User: The target is nucleoid-associated protein DC058_01275, from Planctomycetota.

Its sequence is: MFEGLKNLASIANMTRQSGEIQKKMAELKERIGRMEVEGTAGGDAVTVRISGDFQVLNIHIHQWLVEARNQQLLQQLTQDATNNAIRKARDIAAAEMARVAEELNLPGMQDAFGKLMG

The starting design, a 91-residue minibinder, is: SKEESEKIASGFSKEEKRKIAKIFQPFIDLIKFMVKYDGNGESAVDATMNLAKKLSAFLLKEDFEKVMKELKEIKKKMKKIREAKEKEENN

Predicted structure:
Amino acid sequence: MFEGLKNLASIANMTRQSGEIQKKMAELKERIGRMEVEGTAGGDAVTVRISGDFQVLNIHIHQWLVEARNQQLLQQLTQDATNNAIRKARDIAAAEMARVAEELNLPGMQDAFGKLMG
Amino acid sequence: SKEESEKIASGFSKEEKRKIAKIFQPFIDLIKFMVKYDGNGESAVDATMNLAKKLSAFLLKEDFEKVMKELKEIKKKMKKIREAKEKEENN
Repeated sequence: MFEGLKNLASIANMTRQSGEIQKKMAELKERIGRMEVEGTAGGDAVTVRISGDFQVLNIHIHQWLVEARNQQLLQQLTQDATNNAIRKARDIAAAEMARVAEELNLPGMQDAFGKLMG
Repeated sequence: SKEESEKIASGFSKEEKRKIAKIFQPFIDLIKFMVKYDGNGESAVDATMNLAKKLSAFLLKEDFEKVMKELKEIKKKMKKIREAKEKEENN
């Protein structure tokens, strides 16, 4: 009889904890989507700005690089700046995800399971 | 013990067991998000698989198998990403 009530309370507690994780996940996705990072190459010769979801927002090419009239150098520095921006975005997003993973209360879920067993 | 878990779980309805299975979705979603950004989430996968195993008596067999299959597939992908990154660092 009251066994069904204890089951409901345990399920509600696990559901609440799962909902907190879902909320943190939504906040994380929004933060990463709003972030912008820059990658550079050749000093300030090329600067590429991208969003956290890897949309290229701006490419700035310094006048001296344009005036150098060296297609291979321009192509290489643009590629390098883009790859540097992508790497930075991945590193920052990975750090944010690591913080969220630490905030997740997996031990609290396992403790609630232990009470279910008891 | 597994025998004690099974006896306690026998008091859970099919509907209640399905609700328990849904607690895994946010963990799976976070782990998938980590893969999208080449993040290392193998410890999170392992922790989630261990939780599913501990809760196995409280899950319908089909739900448990789905959770474990999806987590194993994600773990394989993360392992490939980690090994590719290690290759780049050593070269």

What is the site like?

Advisor: It is mostly helical. Nonpolar target residues such as Ile11, Met14, Ile21 and Met97 lie among polar ones such as Ser18 and Arg90, and the binder's second helix supplies much of the contact. All structures and binding effects here are computed, and would take experiments to confirm.

User: What does isoleucine in place of Gly39 do to the binder?

Advisor: Gly39 sits in a loop and has no steady target contact. The candidate is expected to be a stronger binder and becomes the current lead. Ile39 rests against target Ala94 and Met97, and the pose shifts. The added side chain probably covers nonpolar surface that glycine cannot reach.

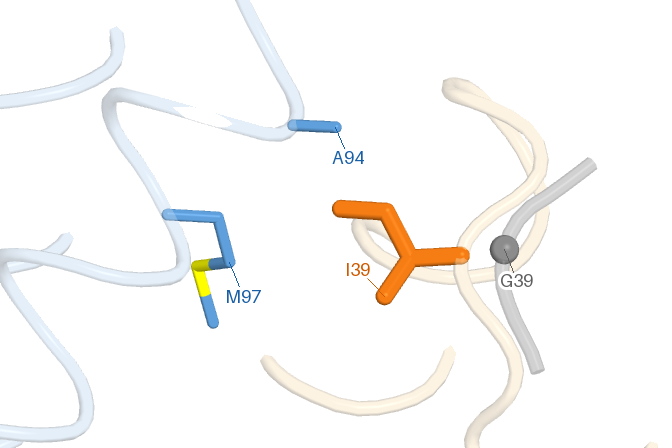
Isoleucine in place of Gly39 near target Ala94 and Met97, with the old binder overlaid on the new pose, the old residue gray, the new orange and target residues blue. Each close-up shows one of several predicted models, with close polar atoms joined by dashes; some don't hold up in repeat predictions, and the text doesn't count them.

User: And isoleucine in place of Asp38, next door?

Advisor: This loop residue only grazes target Arg90 in the current lead. The change is predicted to be very harmful. No reliable pose emerges, so contacts cannot explain it, though an acidic side chain may suit the nearby arginine better.

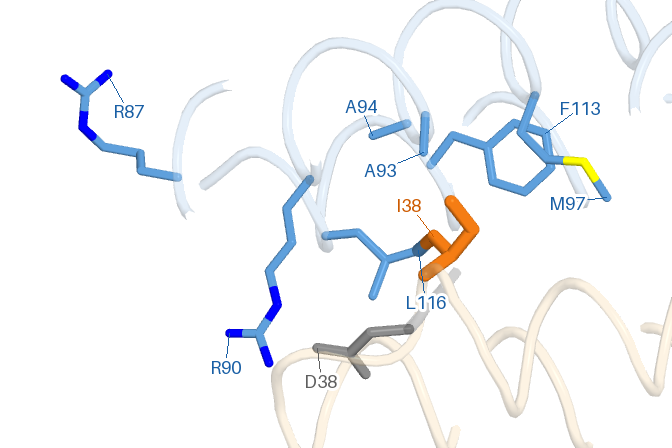
Isoleucine in place of Asp38, near target Arg87, Arg90 and Ala94.

User: What about asparagine in place of Phe27?

Advisor: From the second helix, Phe27 touches target Met14, Gln17, Ser18, Ile21, Met109 and Phe113. Predicted affinity decreases. Asn27 hydrogen-bonds to the backbone of target Pro107 and still meets Met109, but that apparently cannot replace the ring's broad packing.

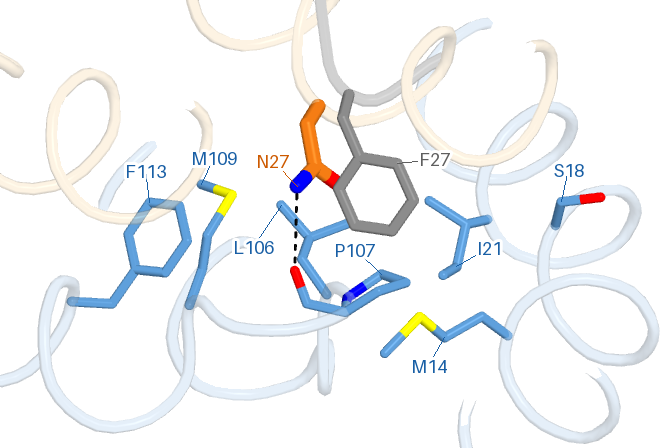
Asparagine in place of Phe27, with target Met14, Ile21, Pro107 and Met109.

User: Glutamate in place of Tyr37?

Advisor: Tyr37, at the end of the second helix, lies against target Ile32, Phe54 and Ala93, and hydrogen-bonds to Asp53 and the Gly52 backbone. The change is predicted to destabilize the complex greatly, leaving no dependable pose. A negative charge probably fits poorly among nonpolar groups and beside an aspartate.

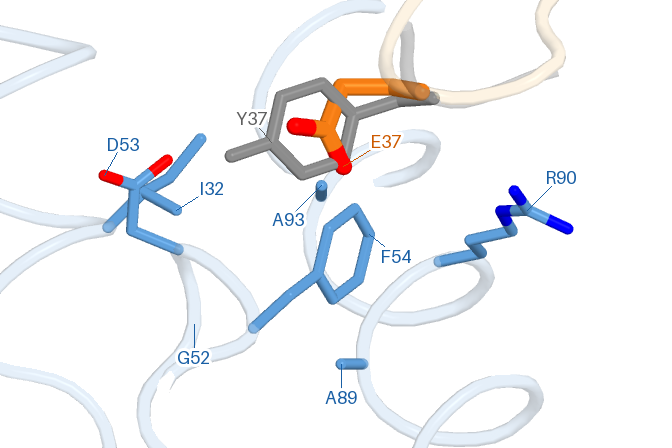
Glutamate in place of Tyr37, overlaid on the earlier pose near target Ile32, Asp53 and Phe54.

User: How about threonine in place of Ser43 with alanine in place of Phe58?

Advisor: Ser43, in the third helix, brushes target Gly108 and Gln110, while the loop residue Phe58 contacts target Asn7 and Ile11. This candidate is expected to be a much weaker binder. Its pose is uncertain. Losing the ring's packing is a plausible cause, but neither change is isolated.

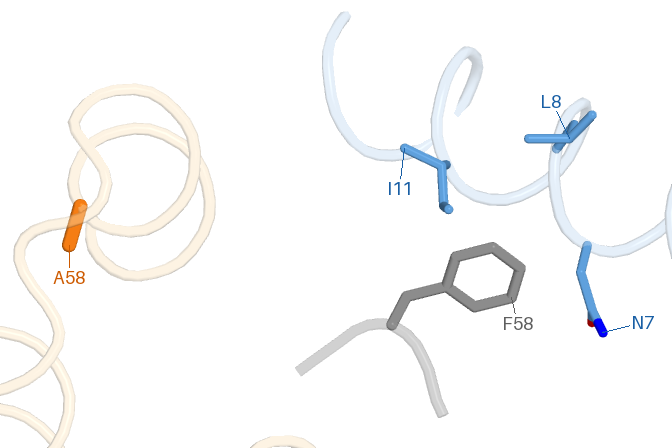
Alanine in place of Phe58, overlaid on the earlier pose near target Asn7, Leu8 and Ile11.

User: What happens with valine in place of Phe27?

Advisor: The ring spans the target patch that includes Met14, Ile21 and Phe113. The change is predicted to be harmful. Val27 only just reaches target Ile21, and the pose shifts. Taken with asparagine, this suggests that the position needs reach as well as nonpolar character.

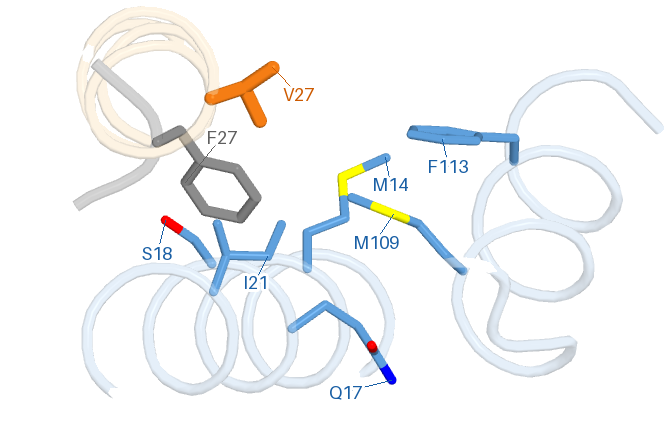
Valine in place of Phe27, with target Met14, Ile21 and Phe113.

User: Phenylalanine in place of Glu4, plus tryptophan in place of Tyr37?

Advisor: Glu4, in the first helix, skims target Glu3 and Gly4; Tyr37 both packs and hydrogen-bonds around target Phe54. Predicted affinity decreases sharply. Phe4 meets target Met1 and Glu3. Trp37 keeps target Ile32, Phe54 and Ala93 but loses the hydrogen bonds, which may matter, although the pairing obscures the cause.

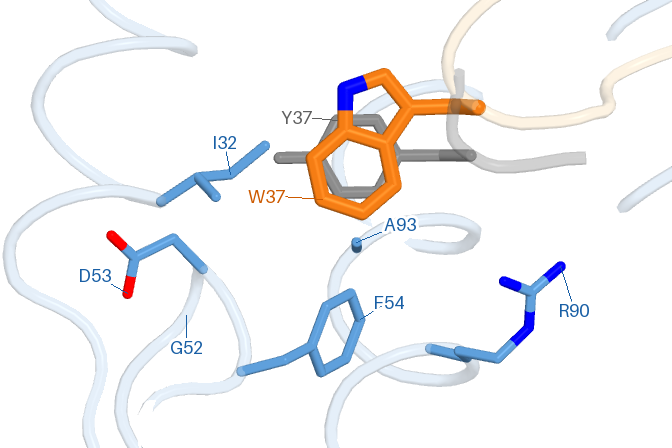
Tryptophan in place of Tyr37, with target Ile32, Gly52, Asp53 and Phe54.

User: And asparagine in place of Ser1?

Advisor: Ser1, at the binder's tip, makes only glancing contact with target Glu3. The change is predicted to be harmless, but offers no gain and is not kept. Asn1 touches the same residue just as lightly, so it probably contributes little.

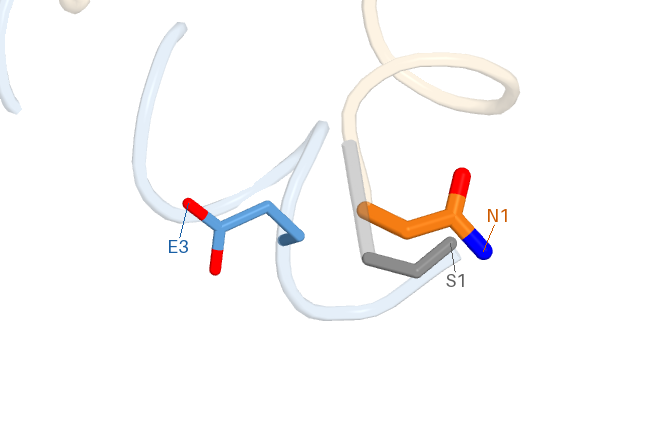
Asparagine in place of Ser1, beside target Glu3.

User: What about alanine in place of Ile23?

Advisor: Ile23, in the second helix, contacts target Met14 and Thr15, and its backbone hydrogen-bonds to target Ser18. The change is predicted to stabilize the complex and joins Ile39 in the current lead. Ala23 retains the Met14 contact and that bond, while binder Leu30 gains target Phe113 and binder Lys54 bonds to target Ser10. A smaller side chain may let the helices settle together better.

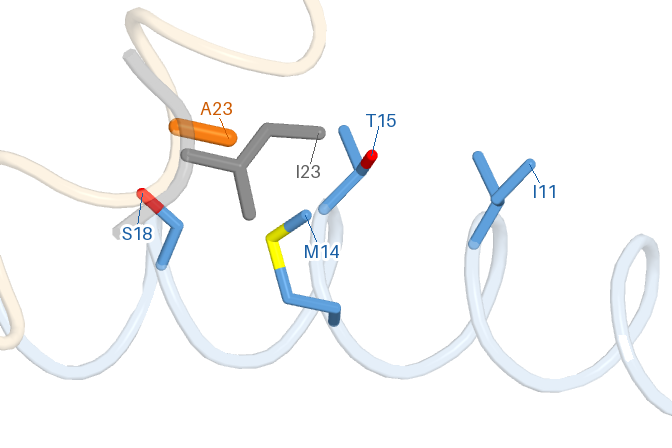
Alanine in place of Ile23, with target Met14, Thr15 and Ser18.

User: Alanine in place of Pro26, together with phenylalanine in place of Tyr37?

Advisor: Pro26, in the second helix, sits against target Ser18, Ile21 and Gln22; Tyr37 still bonds to target Gly52 and Asp53. The pair is predicted to be very harmful. Ala26 touches target Met25 instead. Phe37 keeps its nonpolar neighbors and gains a backbone bond to target Arg90, but lacks the hydroxyl for tyrosine's bonds. Either change could be responsible.

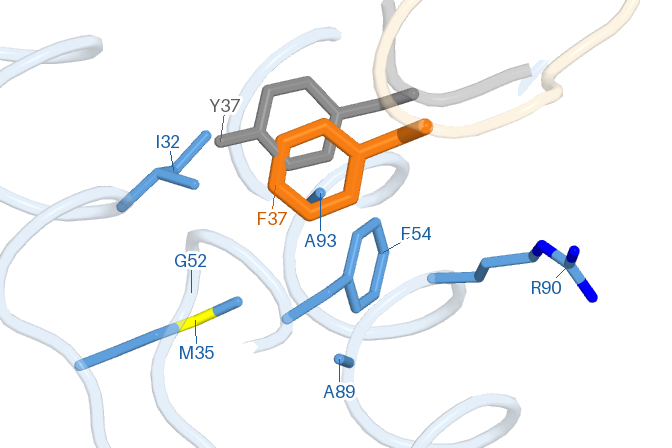
Phenylalanine in place of Tyr37, with target Ile32, Met35, Phe54 and Arg90.

User: How do lysine in place of Glu4 and glutamine in place of Tyr37 fare?

Advisor: Glu4 now touches target Met1 and bonds to its backbone, while Tyr37 nestles among target Ile32, Phe54 and Ala93. The candidate is expected to be a far weaker binder. Lys4 finds no stable partner, and Gln37 merely grazes target Ala93. The missing ring is a likely contributor, though both positions lose contacts.

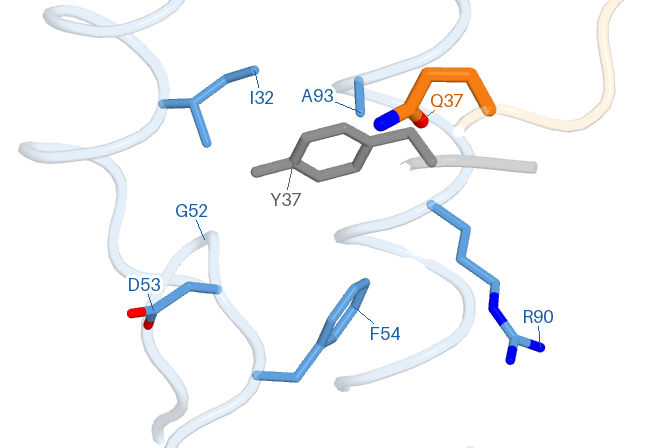
Glutamine in place of Tyr37, with target Ile32, Phe54 and Ala93.

User: Serine in place of Ala23?

Advisor: Ala23 touches target Met14 and bonds through its backbone to target Ser18. Predicted affinity is about unchanged, so alanine stays. Ser23 keeps the bond without the packing, suggesting that small size matters more here than nonpolar character.

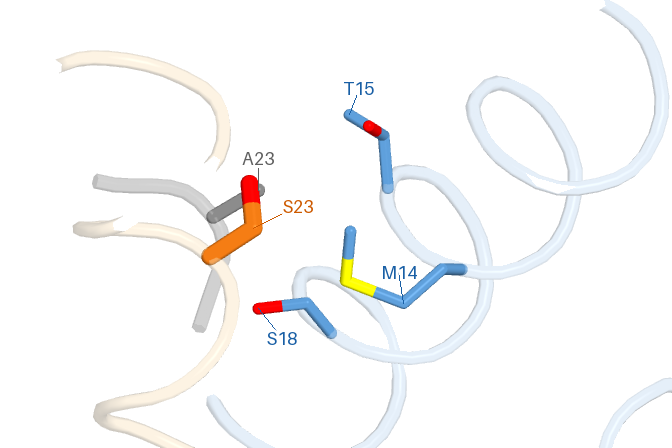
Serine in place of Ala23, with target Met14, Thr15 and Ser18.

User: And asparagine in place of Ser5?

Advisor: Ser5, in the first helix, hydrogen-bonds to target Asn7. The change is predicted to be harmless, and is not carried forward. Asn5 bonds to the same partner, so either polar side chain seems adequate.

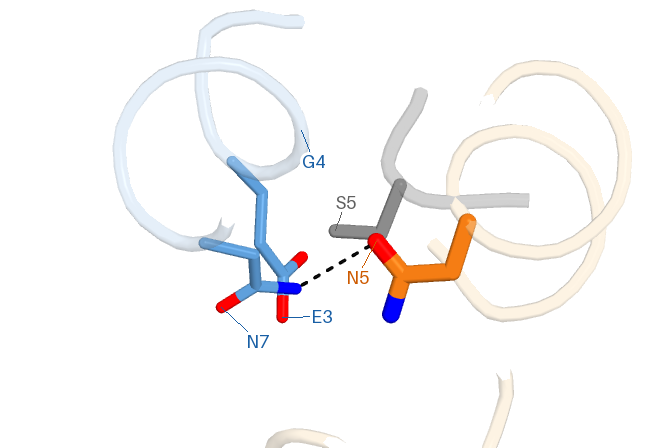
Asparagine in place of Ser5, with target Glu3, Gly4 and Asn7.

User: What about phenylalanine in place of Leu30 with proline in place of Asn40?

Advisor: Leu30, in the second helix, contacts target Ile21, Met25, Met97 and Phe113; the loop residue Asn40 has no lasting target contact. Predicted affinity increases, and both changes enter the current lead. Phe30 gives up target Met25 but adds Val100, Ala101 and Met109, and binder Asp38 forms a salt bridge with target Arg90. The ring may fill this nonpolar hollow better, while Pro40, still without a steady partner, may stiffen the loop. Their contributions cannot be separated.

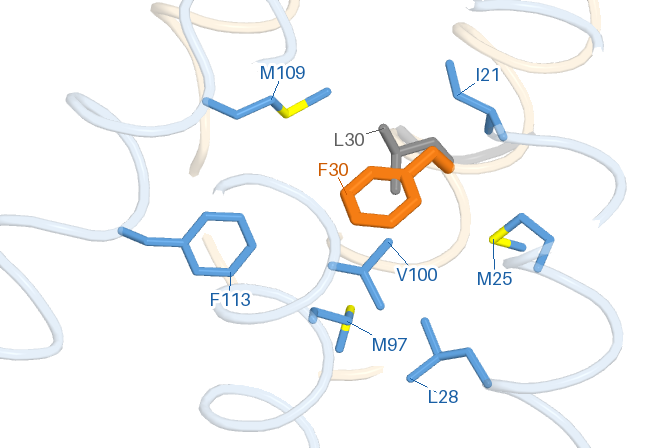
Phenylalanine in place of Leu30, with target Ile21, Met97, Val100 and Phe113.

User: Threonine in place of Pro26?

Advisor: Pro26 lies against target Ser18, Ile21 and Gln22. The change is predicted to destabilize the complex. Thr26 has the same neighbors, but binder Ala23 loses its backbone bond to target Ser18. Proline, which lacks a backbone NH, may leave a nearby carbonyl free to accept that bond.

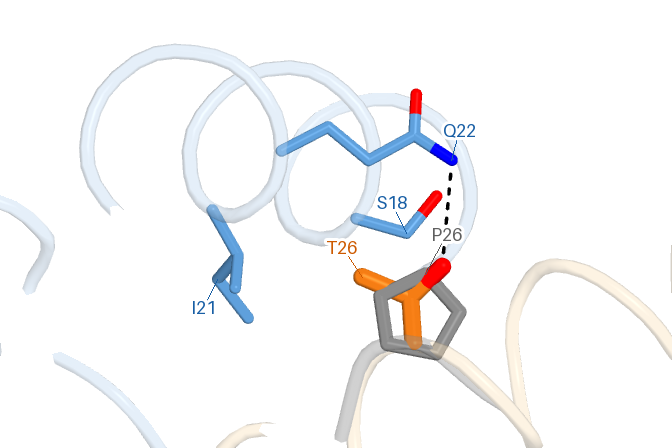
Threonine in place of Pro26, with target Ser18, Ile21 and Gln22.

User: How about valine in place of Ile8 and leucine in place of Phe33?

Advisor: Ile8, in the first helix, touches target Gly4 and Leu8. Phe33, in the second, meets target Met25, Leu28, Lys29, Ile32 and Met97. Predicted affinity holds about level, and the current lead stands. Val8 keeps its partners, and Leu33 retains target Leu28, Lys29 and Met97, so somewhat smaller nonpolar groups appear sufficient.

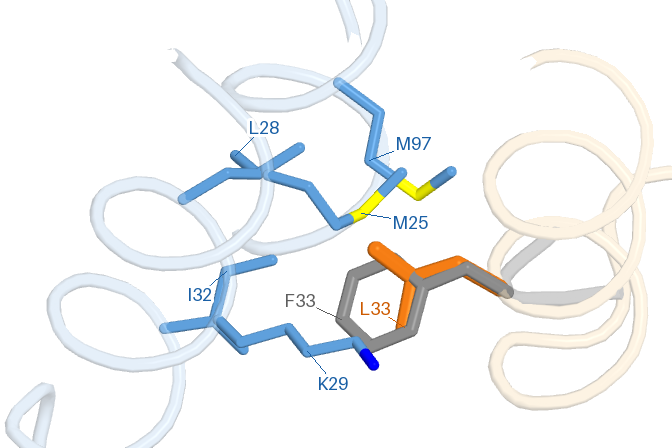
Leucine in place of Phe33, with target Leu28, Lys29 and Met97.

User: Isoleucine in place of Phe30, along with tyrosine in place of Phe33?

Advisor: Phe30 occupies the hollow around target Val100 and Phe113, and Phe33 lies along target Met25, Leu28, Lys29 and Ile32. The candidate is expected to be a weaker binder. Ile30 reaches only target Ile21, Met25 and Met97, while Tyr33 loses target Leu28 and Ile32. Binder Tyr37 also loses some packing and its bond to target Gly52, so the pair may unseat this end of the helix.

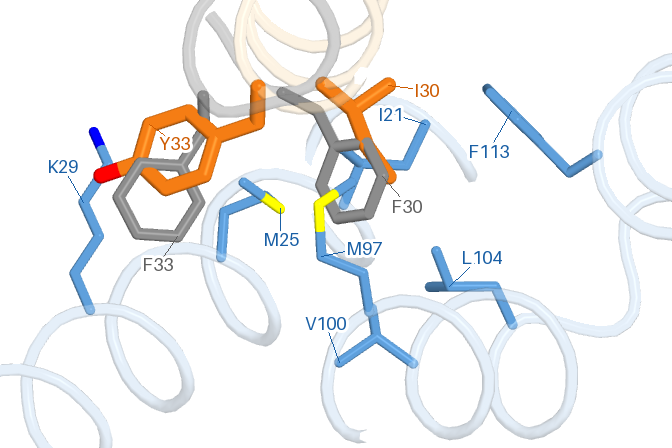
Isoleucine in place of Phe30 and tyrosine in place of Phe33, with target Ile21, Met25, Lys29 and Met97.

User: What does glutamate in place of Tyr37 do in the current lead?

Advisor: Tyr37 here contacts target Ile32, Phe54, Ala93 and Met97, and bonds to the Gly52 backbone. Predicted affinity decreases steeply. Glu37 keeps only target Ala93, and binder Asp38 loses its salt bridge. A short, charged side chain apparently replaces neither ring nor hydroxyl.

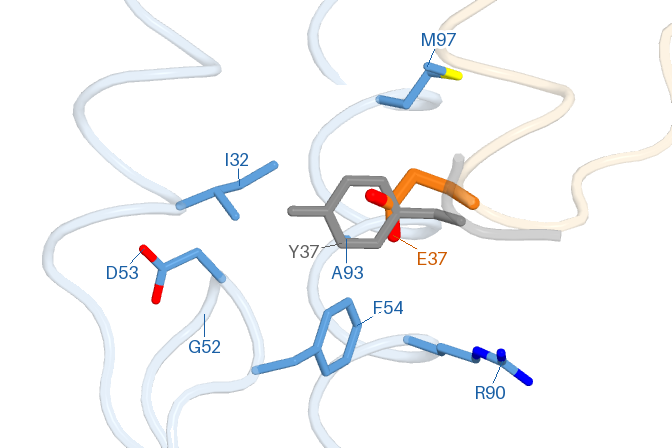
Glutamate in place of Tyr37, with target Ile32, Gly52, Phe54 and Ala93.

User: And serine in place of Ile8?

Advisor: Ile8 rests on target Gly4 and Leu8. The change is predicted to be harmless, though it is not adopted. Ser8 has no consistent target contact, while binder Phe12 picks up target Ile11. Either that compensates or this position contributes little.

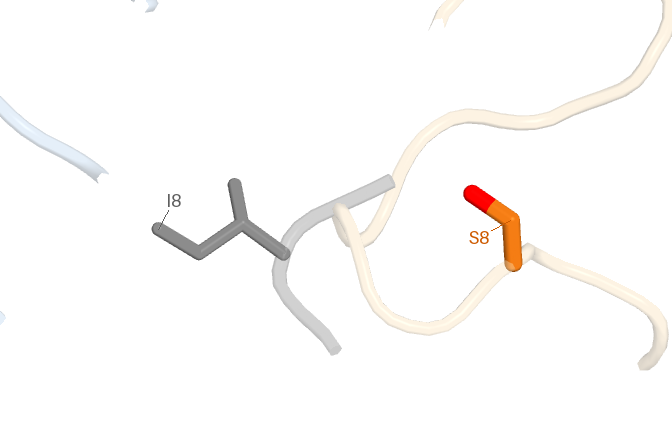
Serine in place of Ile8, with the old binder overlaid on the new pose and no target residue close enough to draw.

User: Which design comes out best overall?

Advisor: It carries alanine in place of Ile23, phenylalanine in place of Leu30, isoleucine in place of Gly39 and proline in place of Asn40. It is expected to be a much stronger binder than the start, and its interface is modelled with confidence.

Its sequence is: SKEESEKIASGFSKEEKRKIAKAFQPFIDFIKFMVKYDIPGESAVDATMNLAKKLSAFLLKEDFEKVMKELKEIKKKMKKIREAKEKEENN

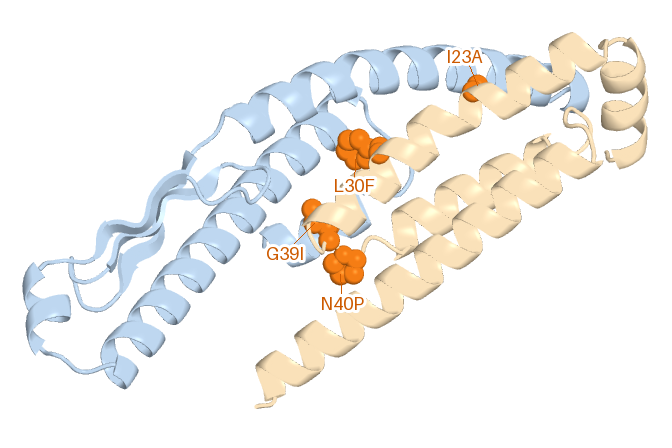
The whole final complex, with the target pale blue, the binder pale orange and side chains that differ from the start as orange spheres.

User: So what does this target want from a binder?

Advisor: The predictions favor a largely nonpolar face on the second helix and the following loop, with well-placed polar bonds. On the binder, that means tyrosine at 37, packing by target Phe54 and bonding to the Gly52 backbone, and a large ring at 27, against target Met14 and Ile21. They also favor a small residue at 23, proline at 26, aspartate at 38 near target Arg90, and isoleucine at 39 over target Ala94 and Met97. Phenylalanine at 30 and proline at 40 are favored as a pair.

Binder positions 1, 5 and 8 look tolerant, and 33 accepts leucine, at least alongside valine at 8. The predictions argue against shrinking Phe27, putting isoleucine at 38 or giving up Pro26. They argue most consistently against replacing Tyr37: every candidate without it is expected to bind far more weakly, although only glutamate appears as a lone change.